# Reading a nanobody interface with phosphoribosylglycinamide formyltransferase

An arginine sits in a loop of this target between a methionine and an isoleucine, placing a positive charge beside a greasy patch. The target is phosphoribosylglycinamide formyltransferase from Campylobacterales, and the binder is a 124-residue nanobody. All structures and outcomes here are computed predictions, not laboratory measurements.

Target sequence: MVVKKLAVLFSGSGSNLEAILQKLHGKVFGETKIEVVLTLSNKADAGGIAKAAKFGLQSVILNHKDFASREEFDAALVREIEKSGAELTVLAGFMRILTPVFTSRVRAINLHPSLLPLFKGAHA

Starting binder: QVKLEESGGGSVQTGGSLRLTCAASGRTPGINAVGWFRQAPGKEREFVSGITWDGGPLGYADSVKGRFTISRDNAKNTVDLQMNSLKPEDTAIYYCAAKVMIEDGDDDKEKDYWGQGTQVTVSS

Predicted starting complex, target first:
């Protein structure tokens, strides 16, 4: 049995975070158990914080506005992810442009919750 | 800002094929996803297919499934729509659209960008 540790980053309501927790967290798929070890938001008022709490996960809050630069914020993200032991990071509605400070050190995937039948500002 | 330009439209007989290309230029590192949409005269615009910027298909409208294939060329910053077995009901203006992460003051947000469209006409 191999445990795959995930971090999940979010900025808003956390609908995709909730889906990850419901469908993957603590579940076994073949020889692999999926465990979410970090939930993190850059917004203290993000609805996803309460959703993570329902699964026993207290989210880390790192407000990007408390940092002097994107690079300093991204370095703080990396430190939290490394401390958590996560092996893969899921960006689940995380509304930050990430710099090479993050992207060069963290294996991450972007979860796109809206599968695109609706673009806002349609044809105009 | 991102600029999208469609090409590859034209006229073809029923059963024929066309390949549409959406070329992205400008600040393309922020593109998250690209989609193809179409609008026939007197009808609402409809989703055709989408793809993530890293190459994962996001789906197809039922009316085109099995006939159309979306793909991405990383080297050229293009997204292609291969349209096979074309039918008169596929006649429309085809639009490319992208979801792009952009800076917005102290926060970042996702914004939709649209191309100007390319005409596809399928005759009996």
């Amino acid at each position: 049995m191999v445990v795959k540790k995930l971090a999940v980053l979010f900025s808003g309501s956390g609908s995709n975070l909730e889906a990850i927790l419901q469908k993957l967290h603590g579940k076994v798929f073949g020889e692999t158990k999926i465990e979410v070890v970090l939930t993190l938001s850059n917004k203290a008022d993000a609805g996803g914080i309460a959703k993570a709490a329902k699964f026993g996960l207290q989210s880390v809050i790192l407000n990007h506005k408390d940092f002097a630069s994107r690079e300093e914020f991204d370095a703080a993200l990396v430190r939290e992810i490394e401390k958590s032991g996560a092996e893969l990071t899921v960006l689940a509605g995380f509304m930050r442009i990430l710099t090479p400070v993050f992207t060069s050190r963290v294996r991450a995937i972007n979860l796109h919750p809206s599968l695109l039948p609706l673009f806002k500002g349609a044809h105009a | 800002q991102v600029k999208l330009e469609e090409s590859g439209g034209g006229s073809v007989q029923t059963g024929g094929s066309l390949r549409l290309t959406c070329a992205a230029s400008g600040r393309t590192p922020g593109i998250n996803a690209v989609g193809w949409f179409r609008q026939a005269p007197g009808k609402e615009r409809e989703f055709v297919s989408g793809i993530t910027w890293d190459g994962g298909p996001l789906g197809y409208a039922d009316s085109v499934k099995g006939r159309f294939t979306i793909s991405r060329d990383n080297a050229k910053n293009t997204v292609d729509l291969q349209m096979n077995s074309l039918k008169p009901e596929d006649t429309a203006i085809y639009y490319c659209a992208a979801k792009v992460m952009i800076e917005d003051g102290d926060d970042d947000k996702e914004k939709d960008y649209w191309g100007q469209g390319t005409q596809v006409t399928v005759s009996s």

Numbering runs sequentially along each chain, without an antibody numbering scheme. Every change is to the binder, and each trial is built on and compared with the running best, initially the starting binder.

## CDR3 and the target's loops

Trial 1. Is the D108→L variant expected to bind the target less well than the running best?

Result: Yes, much weaker binding is predicted. In CDR3, D108 forms salt bridges with target R70 and R96, lies against R96 and I97, and hydrogen-bonds to the I97 backbone. Leucine is similar in size but cannot make those polar interactions, which may explain why the variant has no reliable pose.

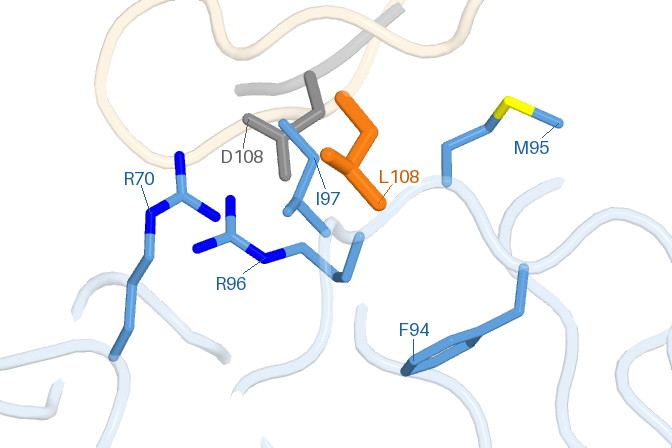
D108→L laid onto the earlier pose, with the old side chain gray, the new one orange and target residues, including R70, R96 and I97, blue. In every panel, a dashed line is a polar contact in that particular model; the description keeps to bonds found in a majority of the models.

Trial 2. Does K99→I damage binding to the target?

Result: It does; predicted binding suffers greatly. K99 in CDR3 rests against target L116 and F119, and the variant cannot be placed with confidence. Although those partners are hydrophobic, branched isoleucine may lack the reach and flexibility of lysine's long chain.

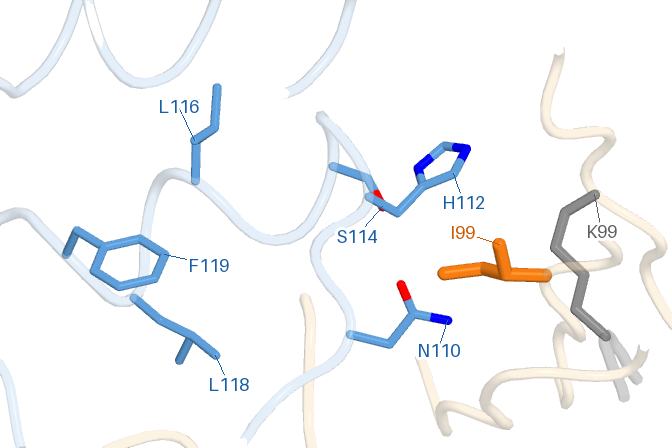
K99→I near target L116, L118 and F119.

Trial 3. How would binding shift if the binder took on I102→L?

Result: It is predicted to weaken sharply. I102 in CDR3 only grazes target I97, yet the leucine variant has no dependable pose. That faint contact does not explain so large a loss.

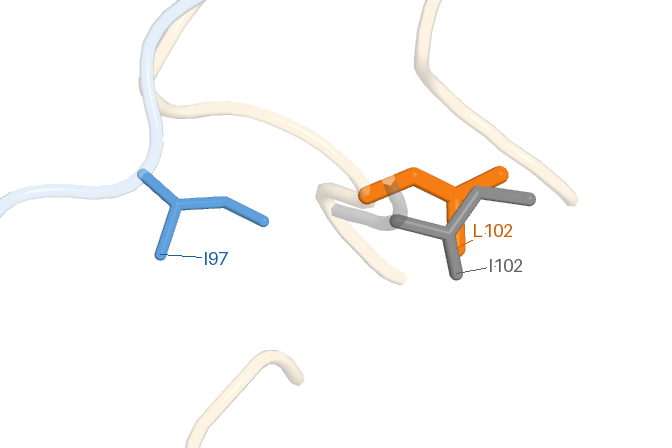
I102→L laid onto the earlier pose, beside target I97.

## CDR2, the target's strands and its basic patch

Trial 4. Does G50→Y/D54→F/E110→M hurt binding?

Result: No, it is predicted to help, and this variant becomes the running best. None of the old residues has a steady target contact. Now F54 in CDR2 leans on target L91, M110 in CDR3 brushes target M95, and Y50 still has no steady partner. Binder F47 and L58 leave target L116, and binder D107 loses its salt bridge to target K65. An aromatic ring plausibly suits the target's leucine better than a carboxylate does, but no single change can take the credit.

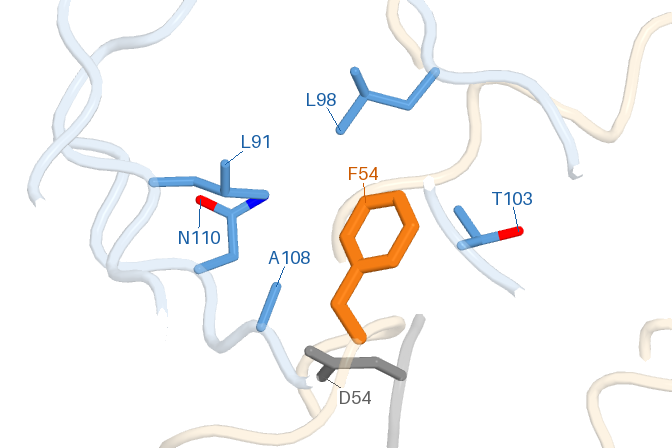
D54→F, with the old binder laid onto the new pose, near target L91, L98 and N110.

Trial 5. After G55→F, how well does this binder bind?

Result: Less well than before, by prediction. G55 in CDR2 lightly touches target I109. Phenylalanine skims target R107 through N110 without settling against them, while binder K99 gains contact with target L118. The ring apparently finds no pocket here.

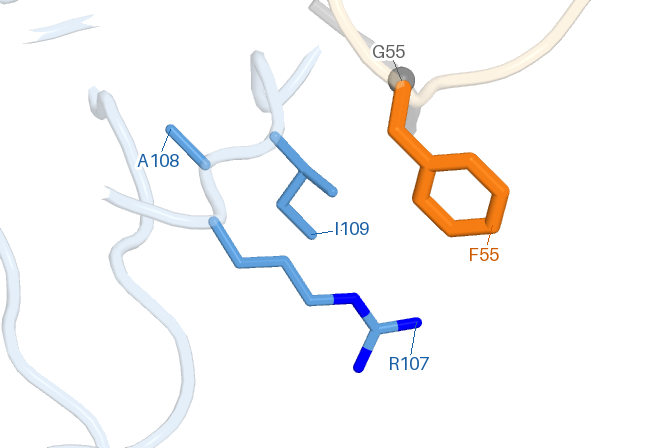
G55→F beside target R107, A108 and I109.

Trial 6. Does G55→I favour or disfavour binding?

Result: It disfavours modelled binding. Isoleucine turns glycine's light touch on target I109 into firm packing, so added contact is not enough. Since phenylalanine also loses, this position may need a backbone shape that glycine adopts most easily.

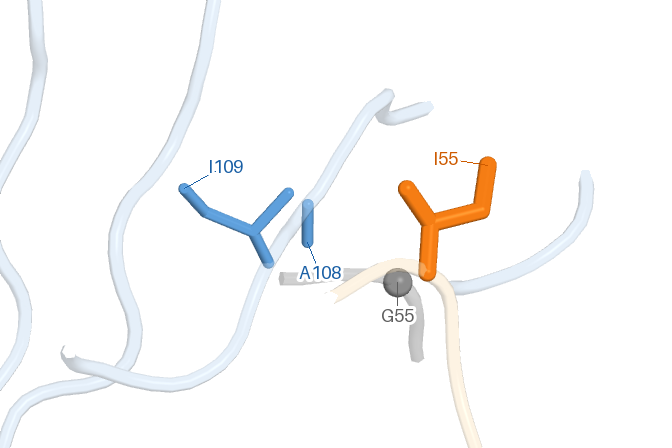
G55→I beside target A108 and I109.

Trial 7. Is the A97→V/D107→N variant predicted to bind less well than the running best?

Result: Yes, weaker binding is expected. At the base of CDR3, valine keeps alanine's contact with target F119. Binder D107 has a salt bridge to target K43 and a hydrogen bond to H64, whereas asparagine only hydrogen-bonds to K43. Binder Y50 gains target A122, but binder K99 and D112 leave F119, and binder D106 loses its backbone hydrogen bond to target R96. The missing charge is a plausible cause, though valine may contribute.

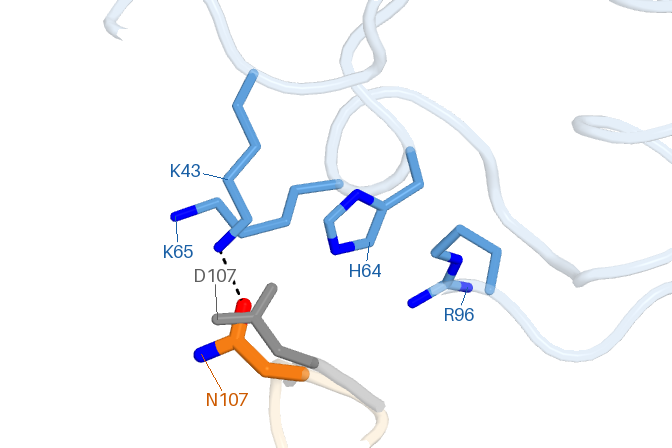
D107→N among target K43, H64, K65 and R96.

Trial 8. Does F54→V/E103→L damage binding to the target?

Result: It does; computed binding suffers badly. Binder F54 rests on target L91, and E103 in CDR3 lies against target R70 in a salt bridge. The variant has no trustworthy pose. Valine may be too short and leucine cannot pair with a charge, but their effects cannot be separated.

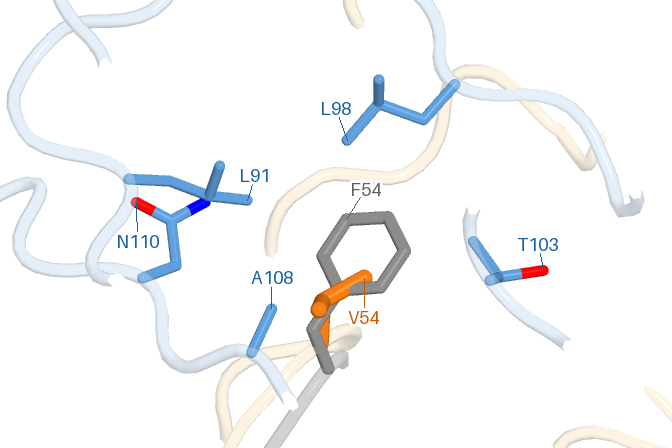
F54→V near target L91, L98 and N110.

## CDR1 and the target's I97

Trial 9. How would binding shift if the binder took on P29→L?

Result: It is expected to strengthen, and L29 joins the running best. In CDR1, proline only grazes target I97, whereas leucine nestles against it. The longer side chain probably buries more of this hydrophobic surface. The gain comes even though binder D112 and W114 lose hydrogen bonds to the target's K120 backbone, and W114 leaves target G121.

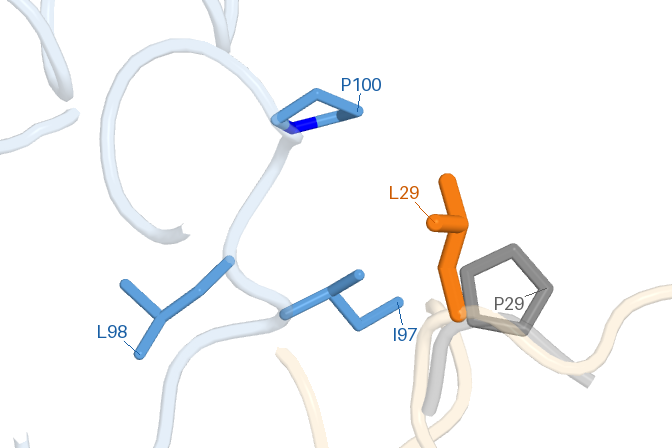
P29→L beside target I97, L98 and P100.

## Around the target's K43

Trial 10. Does F54→G/D107→N hurt binding?

Result: Yes, it severely hurts predicted binding. Binder F54 now sits against target L91 and I109, while binder D107 holds target K43 and H64. The variant cannot be placed reliably, perhaps because it gives up both a hydrophobic anchor and a charge pair.

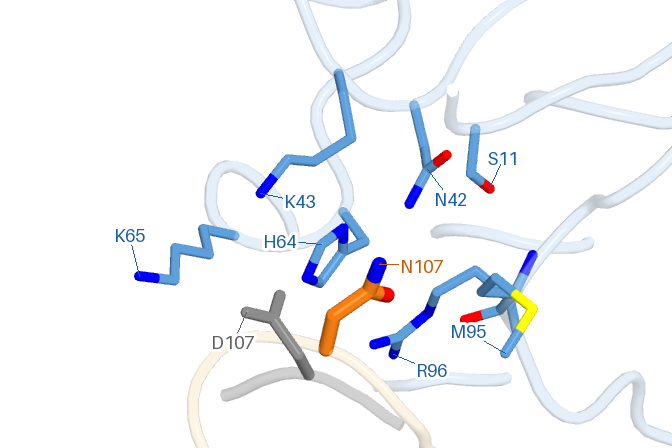
D107→N near target K43, H64, K65 and R96.

Trial 11. After Y50→G/D107→E, how well does this binder bind?

Result: Far less well than before, by prediction. Y50 in CDR2 by now rests on target L116, and glycine removes its ring. Glutamate keeps the charge that binder D107 offers target K43, but its extra length may spoil the fit. With no dependable pose, either change could be responsible.

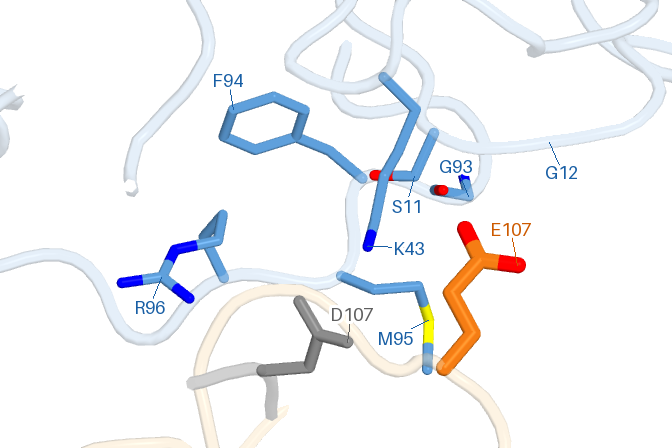
D107→E laid onto the earlier pose, near target K43, M95 and R96.

Trial 12. Does A97→M/D107→T favour or disfavour binding?

Result: It strongly disfavours modelled binding. Binder A97 has no steady contact at this stage, and methionine reaches target L118. Threonine merely brushes target K43, giving up aspartate's salt bridge there and its hydrogen bond to target H64. Binder D106 gains a salt bridge to target K65, but the new contacts apparently do not compensate.

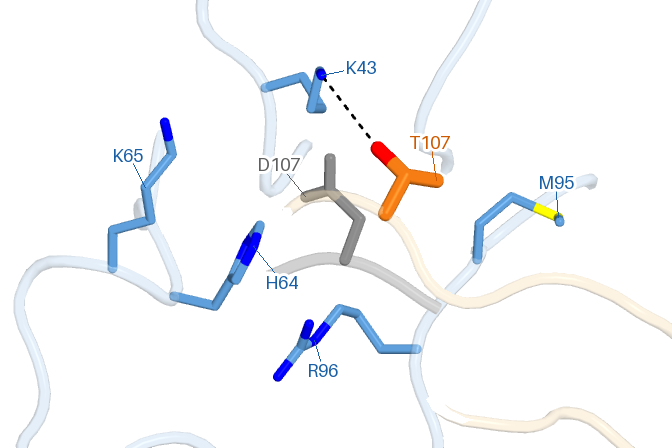
D107→T among target K43, H64 and K65.

## The three CDRs, from the target's N110 to R70

Trial 13. Is the G55→S/G56→N variant expected to bind less well than the running best?

Result: Yes, far weaker binding is predicted. Serine keeps the faint contacts of binder G55 with target A108, I109 and N110. Asparagine loses those of binder G56 with I109 and N110, and binder P57 leaves target L111. The glycines may let CDR2 bend close to this strand.

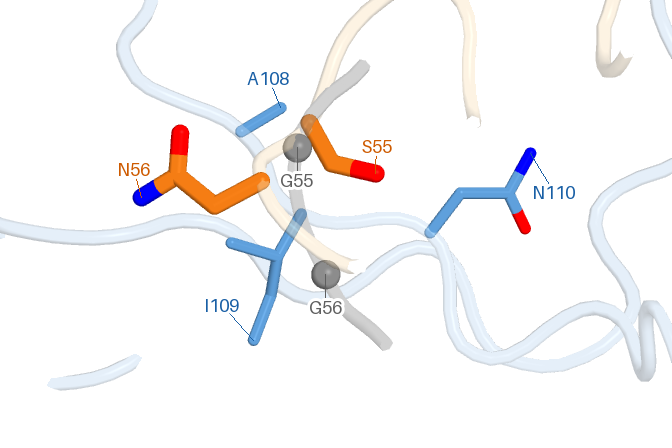
G55→S/G56→N beside target A108, I109 and N110.

Trial 14. Does L29→N/Y50→K/D107→Y damage binding to the target?

Result: It does; predicted binding suffers heavily. Polar side chains replace those lying against target I97 and L116, and a bulky neutral ring replaces the partner of target K43. No reliable pose emerges, and any of these apparent mismatches could contribute.

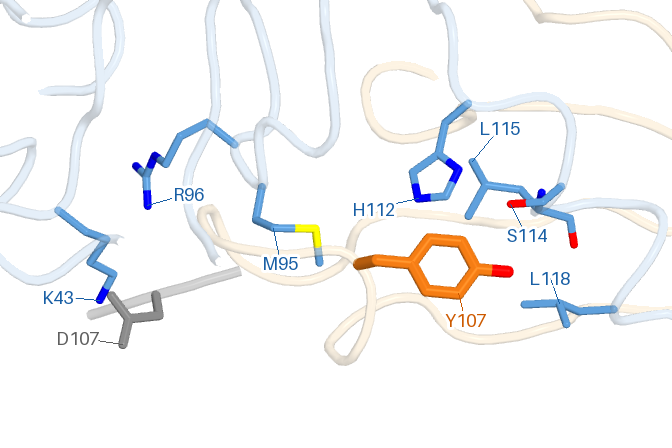
D107→Y laid onto the earlier pose, near target K43, M95 and R96.

Trial 15. How would binding shift if the binder took on K99→I/D108→L?

Result: It is expected to weaken greatly. Binder K99 now lies against target L115, and binder D108 still bridges target R70 and R96. The pair leaves no convincing pose, as each change does alone in the starting binder.

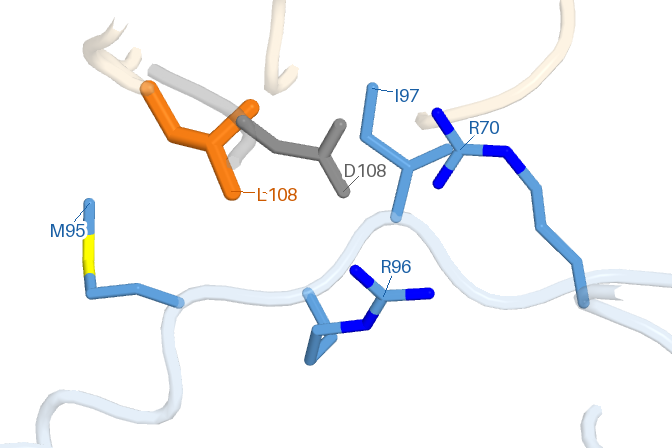
D108→L near target R70, R96 and I97.

Trial 16. Does D106→W/D108→V/D112→L hurt binding?

Result: Yes, computed binding falls steeply. Binder D106 rests on target K65 and hydrogen-bonds through its backbone to H64 and R96. Binder D108 pairs with both target arginines, while D112 has no steady contact. The variant cannot be placed confidently, plausibly because CDR3 loses so much negative charge near a basic surface.

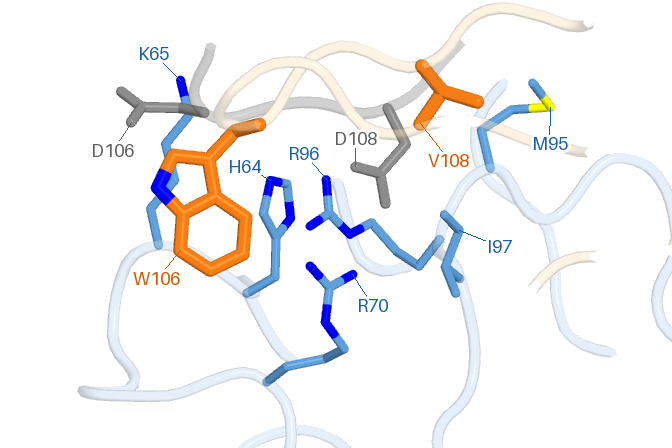
D106→W/D108→V among target H64, K65, R70 and R96.

Trial 17. After N32→Y/Y50→I/G56→W, how well does this binder bind?

Result: Much less well than before, by prediction. In CDR1, tyrosine trades the hydrogen bond from N32 to target N110 for packing. Binder I50 only grazes target F119, whereas Y50 lies on L116. Binder W56 just skims target I109, much as glycine does, and binder P57 leaves target L111. The new rings seem to repay little of what is lost.

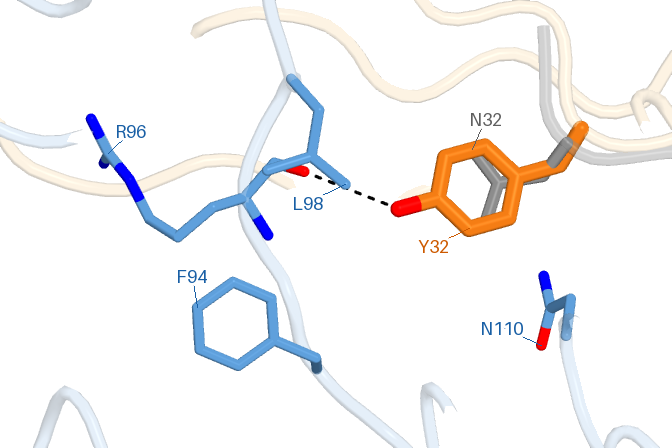
N32→Y near target F94, L98 and N110.

Trial 18. Does P57→I/E103→Q favour or disfavour binding?

Result: It favours predicted binding, and both changes are kept. Binder P57 rests on target L111, whereas isoleucine only brushes N110. Glutamine replaces the salt bridge to target R70 with a hydrogen bond. Around target N110, binder T52 gains packing, F54 gains a backbone-to-backbone hydrogen bond, and N32 now bonds through its backbone. Removing proline may let CDR2 settle along the strand, though neither change is tested alone.

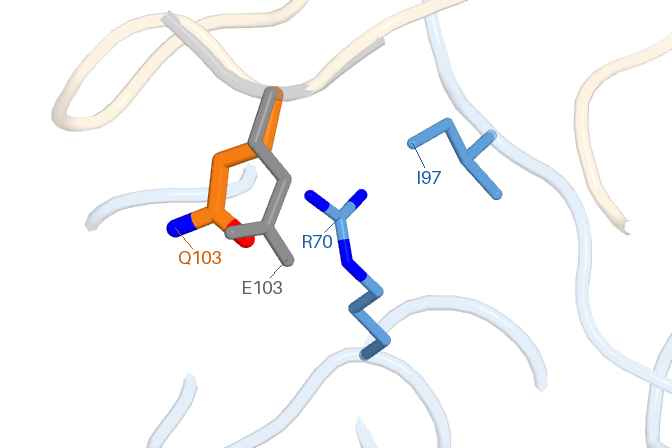
E103→Q beside target R70 and I97.

## The whole interface

The overall best comes from trial 18 and carries P29→L/G50→Y/D54→F/P57→I/E103→Q/E110→M. It is predicted to bind far better than the start, with a confidently modelled interface.

Final binder: QVKLEESGGGSVQTGGSLRLTCAASGRTLGINAVGWFRQAPGKEREFVSYITWFGGILGYADSVKGRFTISRDNAKNTVDLQMNSLKPEDTAIYYCAAKVMIQDGDDDKMKDYWGQGTQVTVSS

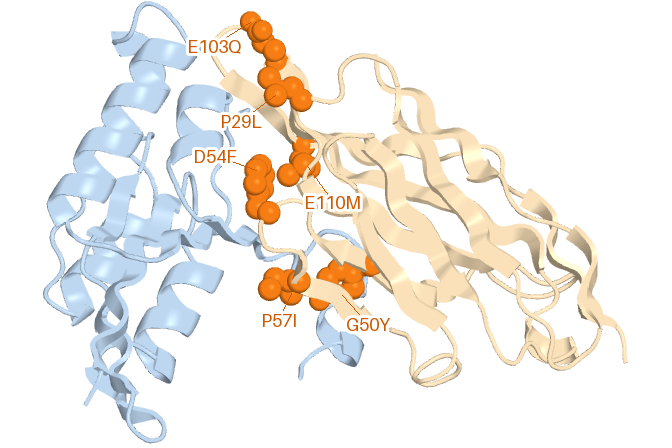
The final complex, with the target pale blue, the binder pale orange and side chains that differ from the start as orange spheres.

The predictions favour aspartates in CDR3 facing the basic patch: binder D108 for target R70, R96 and the I97 backbone, and binder D107 for target K43, H64 and K65. Every variant replacing D107 loses, though always with other changes present. At binder position 103, a neutral hydrogen-bonding partner for target R70 can serve.

They also favour hydrophobic contacts nearby, with binder L29 on target I97 the clearest gain. The final model places binder M101 across target M95 to I97, binder Y50 on target L118, and binder F54 on target L91 and I109. Binder F54 and G55 pair their backbones with the target's strand at N110 and A108.

The predictions argue against hydrophobic replacements for the contacting CDR3 aspartates, side chains at binder G55, and the changes K99→I and I102→L, however mild the latter looks.